Tuning an antibody Fv against a Bacteroides fragilis glycosyltransferase

The surface covered by this antibody Fv was a patchwork of helices, strands and loops, with acidic and basic side chains lying close to aromatic and aliphatic ones. It belonged to a glycosyltransferase family 32 protein from Bacteroides fragilis, and the sequence used may represent only one domain.

Target sequence: MIPKIIHYCWLSKEKQSPFIQGCIRSWRKIMPDYQIICWDVNRFDLNLSPFAKEAYEKRKWAFAADYIRLFALYNYGGVFFDFYVRGFKRFYAFLNH

Starting Fv: VH: EVQLVQSGPELKKPGASVKVSCKASGYTFTGFPMNWVRQAPGQGLEWMGWIKTGSGKRTYADDFKGRFVFSLDTSVSTAYLQISSLKAEDTAVYYCERDPLPPNWGQGTLVTVSS VL: DIQVTQSPSSLSASVGDRVTITCITSTDDEDKLNWYQQKPGKVPKLLISGAYTLVPGVPSRFSGSGSGTDFTLTISSLQPEDVATYYCLQDLGDLRTFGQGTKVEIK

Predicted starting complex, target first:
Amino acid sequence: MIPKIIHYCWLSKEKQSPFIQGCIRSWRKIMPDYQIICWDVNRFDLNLSPFAKEAYEKRKWAFAADYIRLFALYNYGGVFFDFYVRGFKRFYAFLNH
Amino acid sequence: EVQLVQSGPELKKPGASVKVSCKASGYTFTGFPMNWVRQAPGQGLEWMGWIKTGSGKRTYADDFKGRFVFSLDTSVSTAYLQISSLKAEDTAVYYCERDPLPPNWGQGTLVTVSS
Amino acid sequence: DIQVTQSPSSLSASVGDRVTITCITSTDDEDKLNWYQQKPGKVPKLLISGAYTLVPGVPSRFSGSGSGTDFTLTISSLQPEDVATYYCLQDLGDLRTFGQGTKVEIK
Repeated sequence: MIPKIIHYCWLSKEKQSPFIQGCIRSWRKIMPDYQIICWDVNRFDLNLSPFAKEAYEKRKWAFAADYIRLFALYNYGGVFFDFYVRGFKRFYAFLNH
Repeated sequence: EVQLVQSGPELKKPGASVKVSCKASGYTFTGFPMNWVRQAPGQGLEWMGWIKTGSGKRTYADDFKGRFVFSLDTSVSTAYLQISSLKAEDTAVYYCERDPLPPNWGQGTLVTVSS
Repeated sequence: DIQVTQSPSSLSASVGDRVTITCITSTDDEDKLNWYQQKPGKVPKLLISGAYTLVPGVPSRFSGSGSGTDFTLTISSLQPEDVATYYCLQDLGDLRTFGQGTKVEIK
């Protein structure tokens, strides 16, 4: 049984845009019984992976998120929603239409 | 399952030091930050800060920058809180807490500072 | 300064009453608010995560609502075992702030 947890990454220190917050609100509306975990650099220790740390330092968020996705799913299960993949807008538009 | 077992109660005089331990079991210790929370008698909860158990990086809340030091011994899956130059107002229960969901709390350690 | 203001500081109600506890934050953080219960002599227990989501095993009479800076914990029908102090927690990742607590008692 898959745990009712939504994981996502937000690795920069910038504020989430209204668009990003709108995506998160839509998840709460569609999946109201799911707990949501944001993986940022405070929650995830980059020193666990030289690969993730190097990717983060080079501002390659998608590559850093690849490692964090595996870590989150291994330790907690659930589903991972990714803002850093190239198809994100297409996937999100599909869920809302 | 996940357990956090803290050291026993401490009775200290002002000016002394104390070191509270929090031994973790049932999970990969270095994968999860450890939080420390204070509760003075009859008072609310105060977040003191956290330590990343993989790197040892520490973050302290403003009121706890100074005499409070977080540390680790990863070989025995244990986090420590050390308080130096103890004052009467440091009398409180100190909790360790593992984040995230669901959080696991240690049983608390009462530190009493009196003349 | 990050502030989390919780009200009331205490309340007394009868078994079966609807109880409402309010938490106001100084920053807009729509998915970072948690609710804890602490019974006398016990460690804190998470009731609600992300403002709304009931933790597995928590009775369904507990619910959370709100958005922006205003959040509410509701107990739809107060039971004797709900005598506790309740805390909201705003979790900003690098800073966590508890409200001052609400002591709930039975009349």

Nothing was measured in a laboratory; both the structures and the verdict on each change were computed predictions. Each trial altered the parent, meaning the best design up to that point. Numbering runs sequentially along each chain and follows no antibody scheme. Antibody residues are marked heavy-chain or light-chain.

Trial 1 combined heavy-chain S55V and P100L and scored below the parent. In the parent, heavy-chain S55 in CDR-H2 made a backbone hydrogen bond to target D45 and lay against target N47, while heavy-chain P100 in CDR-H3 nestled among target I37, R43 and Y76. The variant could not be placed reliably on the target. Losing the rigid proline may have loosened its loop, but the two substitutions could not be judged separately.

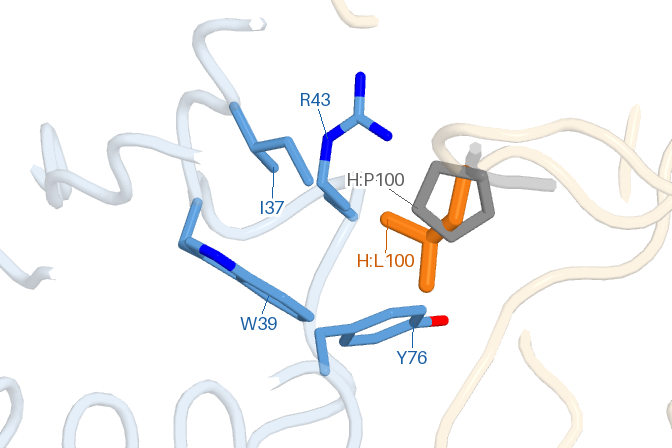
Heavy-chain P100L is shown with the old side chain in gray, the new one in orange, and target I37, W39, R43 and Y76 in blue. In every panel, a dashed line is a polar contact in that particular model; only those that persist from model to model count as bonds in the text.

Trial 2 paired heavy-chain G31Y with light-chain G93D and gave a predicted gain. The CDR-H1 glycine had only grazed target L48 and F71, whereas the tyrosine lay against both and reached target N75. Light-chain position 93, in CDR-L3, stayed at the fringe of target N42. Elsewhere, light-chain D28 met target K15 and light-chain E30 engaged target Q16 and Q21, while light-chain T53 lost its hydrogen bond to the target Y34 backbone. An aromatic ring covering a nonpolar patch was a plausible cause, though it was not tested alone. Both substitutions were carried forward.

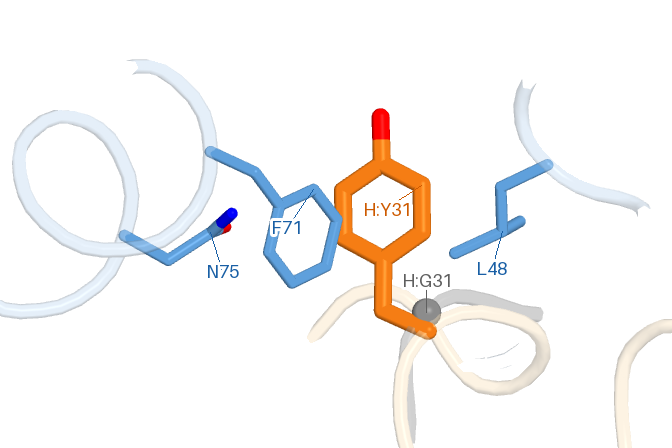
Heavy-chain G31Y is shown beside target L48, F71 and N75.

In trial 3, heavy-chain P33H was predicted to be harmful. This CDR-H1 proline had made only glancing contact with target N42 and R43. Histidine hydrogen-bonded to the backbone of both and pressed against target R43 and D45, but heavy-chain R98 lost its hydrogen bond to target Y76. Making room for the larger ring may have cost more than its new bonds returned.

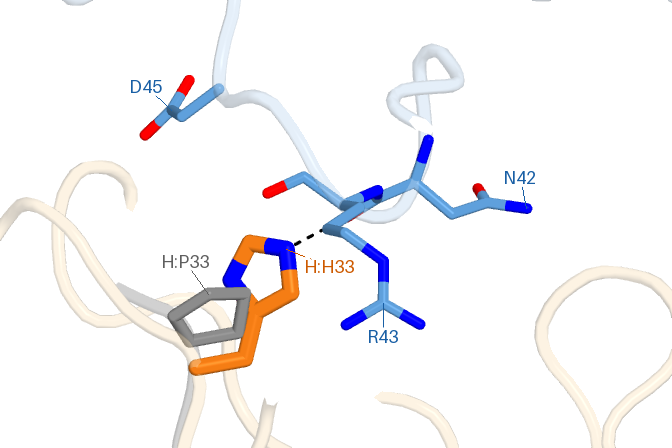
Heavy-chain P33H is shown with target N42, R43 and D45.

Trial 4 introduced heavy-chain P100V with light-chain K32G and Y52F, and the predicted loss was large. Besides the proline's seat on target I37, R43 and Y76, the parent had light-chain K32 (CDR-L1) against target C38 and light-chain Y52 (CDR-L2) against target R28. No trustworthy arrangement of the complex emerged. As in trial 1, suspicion fell on removal of the proline, but either light-chain change could have contributed.

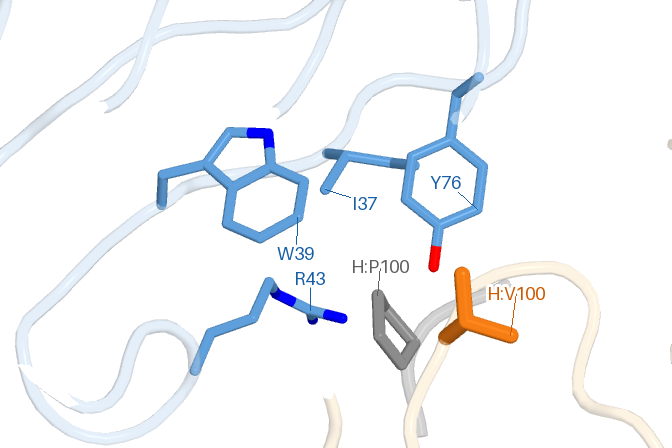
Heavy-chain P100V appears among target I37, W39, R43 and Y76.

Light-chain D31R and P56V, in trial 5, scored far below the parent. The CDR-L1 aspartate had formed salt bridges with target R25 and R28, while the CDR-L2 proline had merely brushed target Q35. The variant's position was too uncertain for contacts to be read. An arginine facing these helix arginines would probably be repelled, although an effect of the proline substitution could not be excluded.

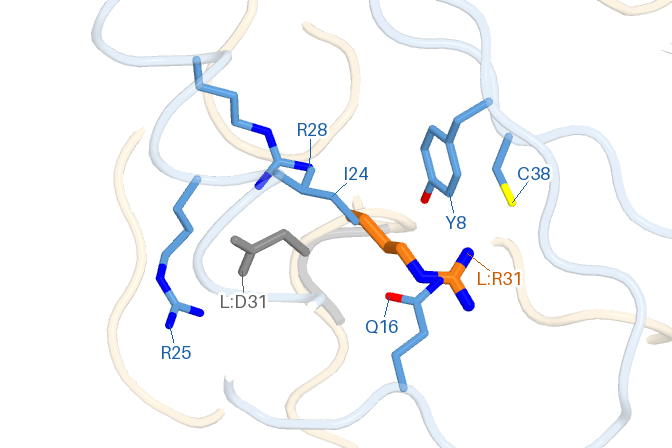
Light-chain D31R is shown with target Y8, Q16, I24, R25, R28 and C38.

In trial 6, heavy-chain G54K was predicted to strengthen binding. Glycine at this CDR-H2 position had offered only a backbone hydrogen bond to target D45. Lysine kept that bond and lay along target D45, N47 and L48, and neighbouring heavy-chain S55 gained a further hydrogen bond to target D45. A long side chain with a positive tip seemed well suited to a patch containing both a leucine and an acid. This variant became the parent.

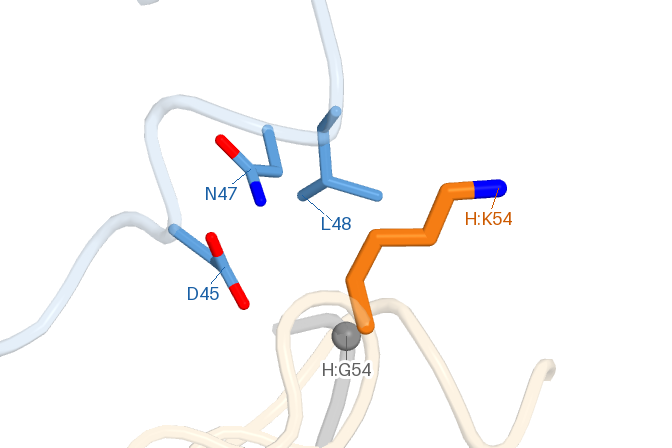
Heavy-chain G54K is shown beside target D45, N47 and L48.

Trial 7 brought together heavy-chain T30F and R98V and light-chain D94Q, with a predicted loss. Phenylalanine in CDR-H1 made fuller contact with target L48 than threonine had, and the CDR-L3 glutamine rested on target N42 as the aspartate had. Valine in CDR-H3 could not replace the arginine's hydrogen bond to target Y76. Heavy-chain P100 and L101 gained contacts with that tyrosine, but heavy-chain Y31 and F32 slipped off target N75. The rearrangement may have been a poor exchange, with no single substitution clearly responsible.

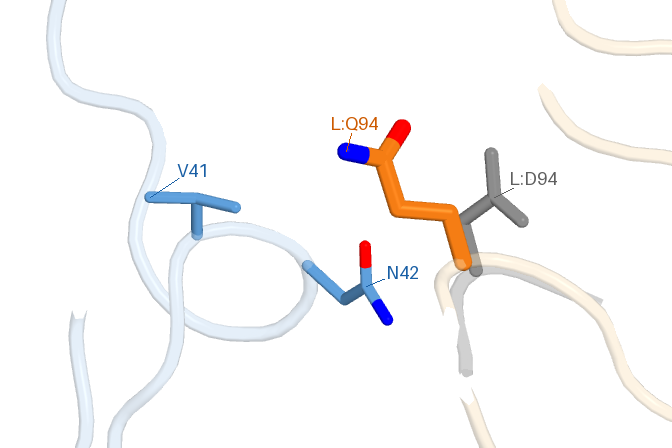
Light-chain D94Q appears with target V41 and N42.

Trial 8 combined the reversion heavy-chain K54G with light-chain D94S and scored about level with the parent. Glycine gave up the lysine's packing against target D45, N47 and L48 while keeping the backbone bond. The serine stayed against target N42 and added hydrogen bonds to target D40. Given trial 6, a light-chain benefit may have offset a heavy-chain cost. The parent was retained.

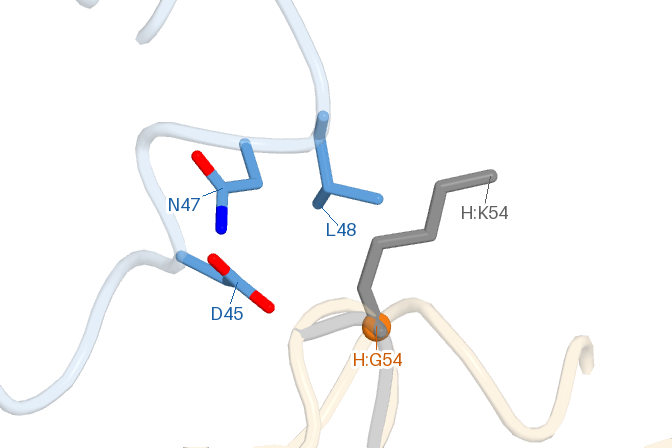
Heavy-chain K54G is shown with target D45, N47 and L48.

Heavy-chain D99E and light-chain R96A, in trial 9, were predicted to weaken binding. The longer CDR-H3 acid preserved the salt bridge to target R43, and alanine in CDR-L3 removed a positive charge close to that same arginine. Heavy-chain P100 lost touch with target W39, but otherwise the contacts did little to explain the result. Relieving an apparent charge conflict did not guarantee a better design.

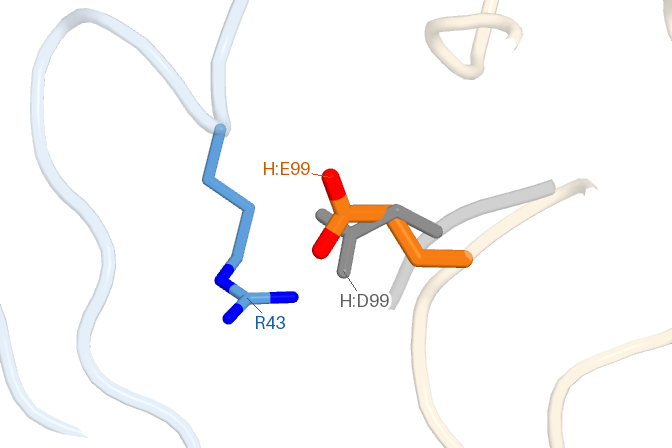
Heavy-chain D99E is shown next to target R43.

Trial 10 made heavy-chain K52R together with light-chain L92Y and D94E, and it scored above the parent. In CDR-H2, arginine stayed against target D45 but gave up the lysine's contacts with target V41 and N42. In CDR-L3, the tyrosine skimmed target K15 where leucine had skimmed target D40, and the glutamate remained on target N42. New backbone hydrogen bonds joined heavy-chain P100 to target Y76 and light-chain D28 to target K15. The benefit may therefore have been indirect, arising from how the loops settled. All three substitutions entered the parent.

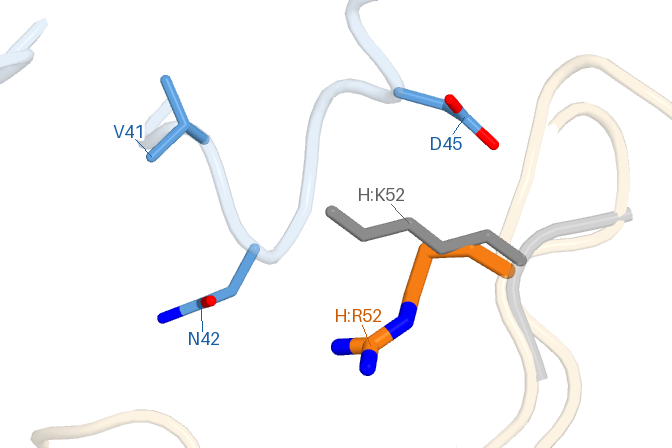
Heavy-chain K52R appears beside target V41, N42 and D45.

In trial 11, heavy-chain S55Y gave a predicted loss. Serine had hydrogen-bonded to target D45 through both backbone and side chain, whereas tyrosine kept only the contact with target N47. Heavy-chain K54 also lost its hold on target D45, although heavy-chain R52 gained a bond to the target V41 backbone. This turn of CDR-H2 apparently needed a small polar residue to close around the aspartate.

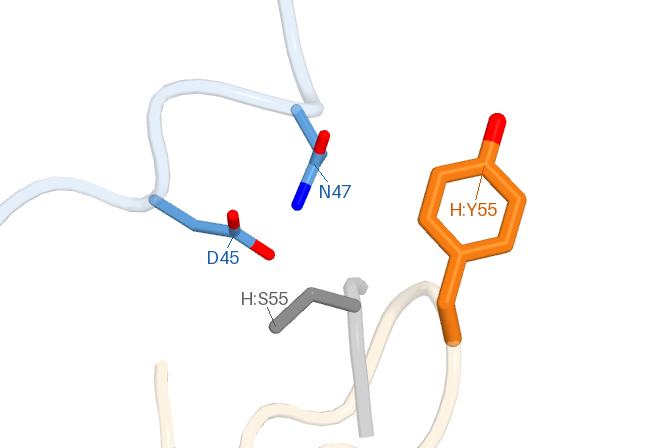
Heavy-chain S55Y is shown with target D45 and N47.

Trial 12, heavy-chain W50Y with light-chain D28H, was predicted to be harmful. The CDR-H2 tyrosine preserved the tryptophan's contact with target N42 and added a hydrogen bond. In CDR-L1, however, histidine lost all of the aspartate's interactions with target K15, including a salt bridge. Light-chain E30 also left target Q16 and paired with target R28. Disturbance of this light-chain loop was a likely cost, though neither substitution was tested alone.

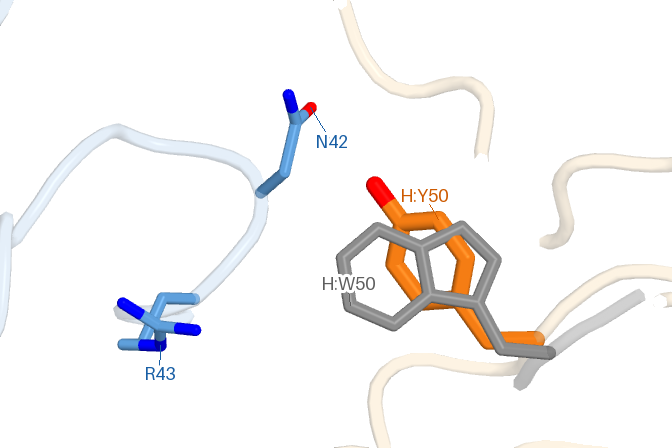
Heavy-chain W50Y is shown beside target N42 and R43.

Light-chain V55Q, in trial 13, was predicted to be harmless, with no clear benefit. The CDR-L2 valine had scarcely reached target Q35, and glutamine formed a hydrogen bond with it. Such a bond may do little more than replace bonds to water. The substitution was not kept.

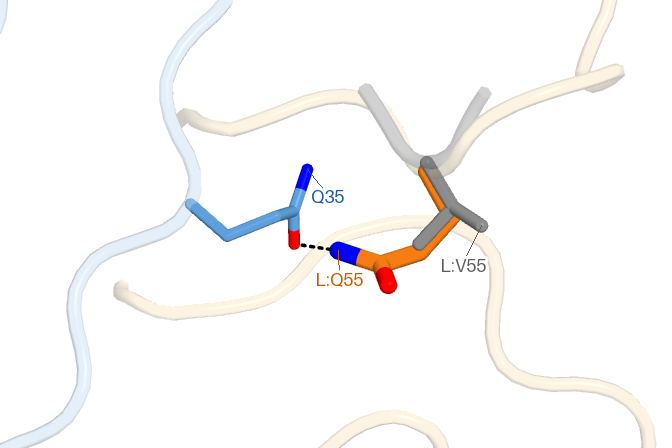
Light-chain V55Q appears next to target Q35.

Trial 14 joined heavy-chain K54L to light-chain D31Y and scored below the parent. Leucine retained the backbone bond and the contacts with target N47 and L48, but neither it nor heavy-chain R52 now lay against target D45. The tyrosine traded salt bridges with target R25 and R28 for packing against target I24 and R28. Either the missing positive charge in CDR-H2 or the added bulk in CDR-L1 could have been responsible.

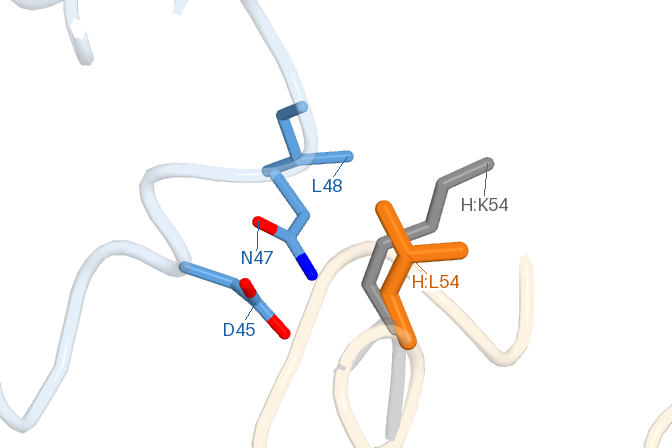
Heavy-chain K54L is shown with target D45, N47 and L48.

In trial 15, light-chain D31N left predicted binding essentially unchanged. Asparagine lost the salt bridges to target R25 and R28, keeping only faint contact with the latter, and light-chain G50 lost its backbone bond to target R28. The bridges thus appeared dispensable, which suggested that the losses in trials 5 and 14 came from the incoming side chains or the accompanying substitutions. The parent kept its aspartate.

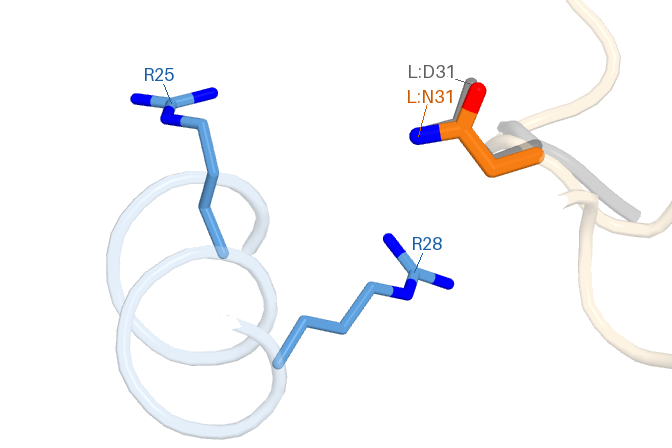
Light-chain D31N is shown beside target R25 and R28.

Heavy-chain Y31V and light-chain P56L, in trial 16, produced a predicted loss. Valine reached target F71 but not target L48 or N75, which the tyrosine had also covered. Heavy-chain F32 parted from target F71, and heavy-chain R98 from target Y76. The light-chain leucine lost only a marginal contact with target Q35. The pattern supported a role for the large CDR-H1 ring, although removing the proline might also have mattered.

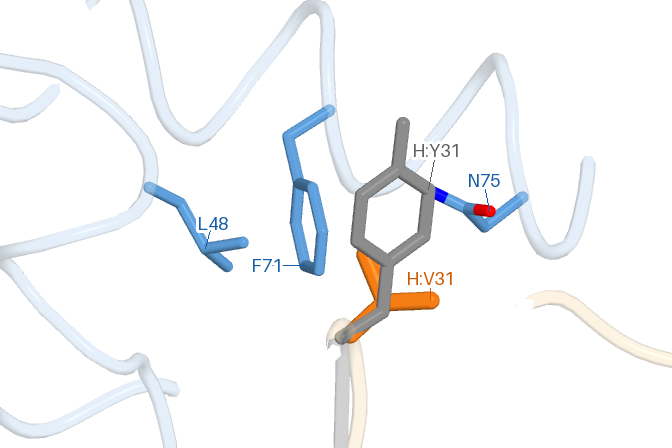
Heavy-chain Y31V appears with target L48, F71 and N75.

In trial 17, heavy-chain R98Y was predicted to weaken binding. Arginine had hydrogen-bonded to target Y76, and its replacement found no lasting contact. Heavy-chain P100 and L101 both lost their backbone bonds to target Y76, and the proline also left target R43. The arginine probably helped position CDR-H3 in addition to making its own bond.

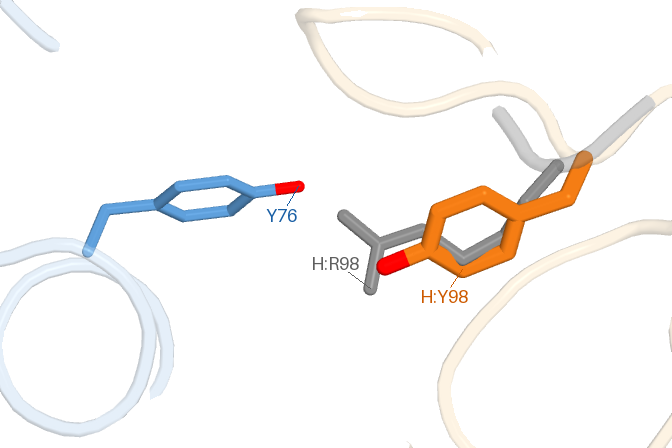
Heavy-chain R98Y is shown next to target Y76.

Trial 18 combined heavy-chain R52I with light-chain E30H and gave a large predicted loss. Isoleucine still touched target D45, but heavy-chain K54 came away from target D45 and N47. In CDR-L1, histidine leaned on target K15 and gave up the glutamate's packing and hydrogen bond at target Q16. Disrupting two regions at once may explain the size of the effect.

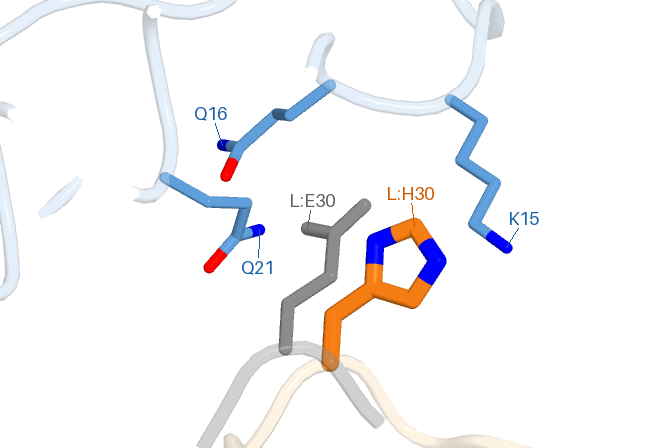
Light-chain E30H is shown with target K15, Q16 and Q21.

The best design overall was the one made in trial 10. It carried heavy-chain G31Y, K52R and G54K and light-chain L92Y, G93D and D94E. It scored far above the starting Fv, and its interface was predicted with confidence.

Final Fv: VH: EVQLVQSGPELKKPGASVKVSCKASGYTFTYFPMNWVRQAPGQGLEWMGWIRTKSGKRTYADDFKGRFVFSLDTSVSTAYLQISSLKAEDTAVYYCERDPLPPNWGQGTLVTVSS VL: DIQVTQSPSSLSASVGDRVTITCITSTDDEDKLNWYQQKPGKVPKLLISGAYTLVPGVPSRFSGSGSGTDFTLTISSLQPEDVATYYCLQDYDELRTFGQGTKVEIK

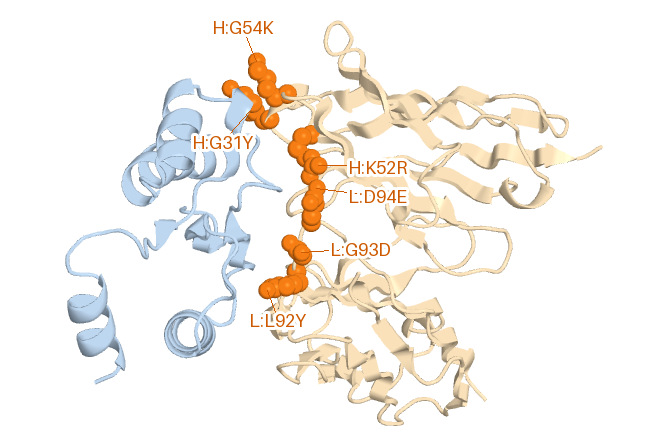
The whole final complex is shown with the target in pale blue, the Fv in pale orange, and the side chains that differ from the start as orange spheres.

Taken together, the predictions favored a binder whose heavy chain held the target's D45 loop and the surface around its Y76. The clearest single-substitution evidence supported a long, positive lysine at heavy-chain 54, a small hydrogen-bonding serine at heavy-chain 55, arginine at heavy-chain 98 and a compact proline at heavy-chain 33. Combined substitutions pointed less firmly to an aromatic ring at heavy-chain 31 over target L48, F71 and N75, a basic residue at heavy-chain 52, and aspartate and proline at heavy-chain 99 and 100 beside target R43.

On the light chain, the predictions leaned toward acids at positions 28 and 30, facing target K15 and Q16, and accepted either aspartate or asparagine at position 31. They disfavored bulky rings at heavy-chain 33, 55 and 98, along with variants that replaced heavy-chain P100 or put arginine or tyrosine at light-chain 31. An extra hydrogen bond was not enough to earn a predicted gain, particularly when neighbouring residues lost their contacts in exchange.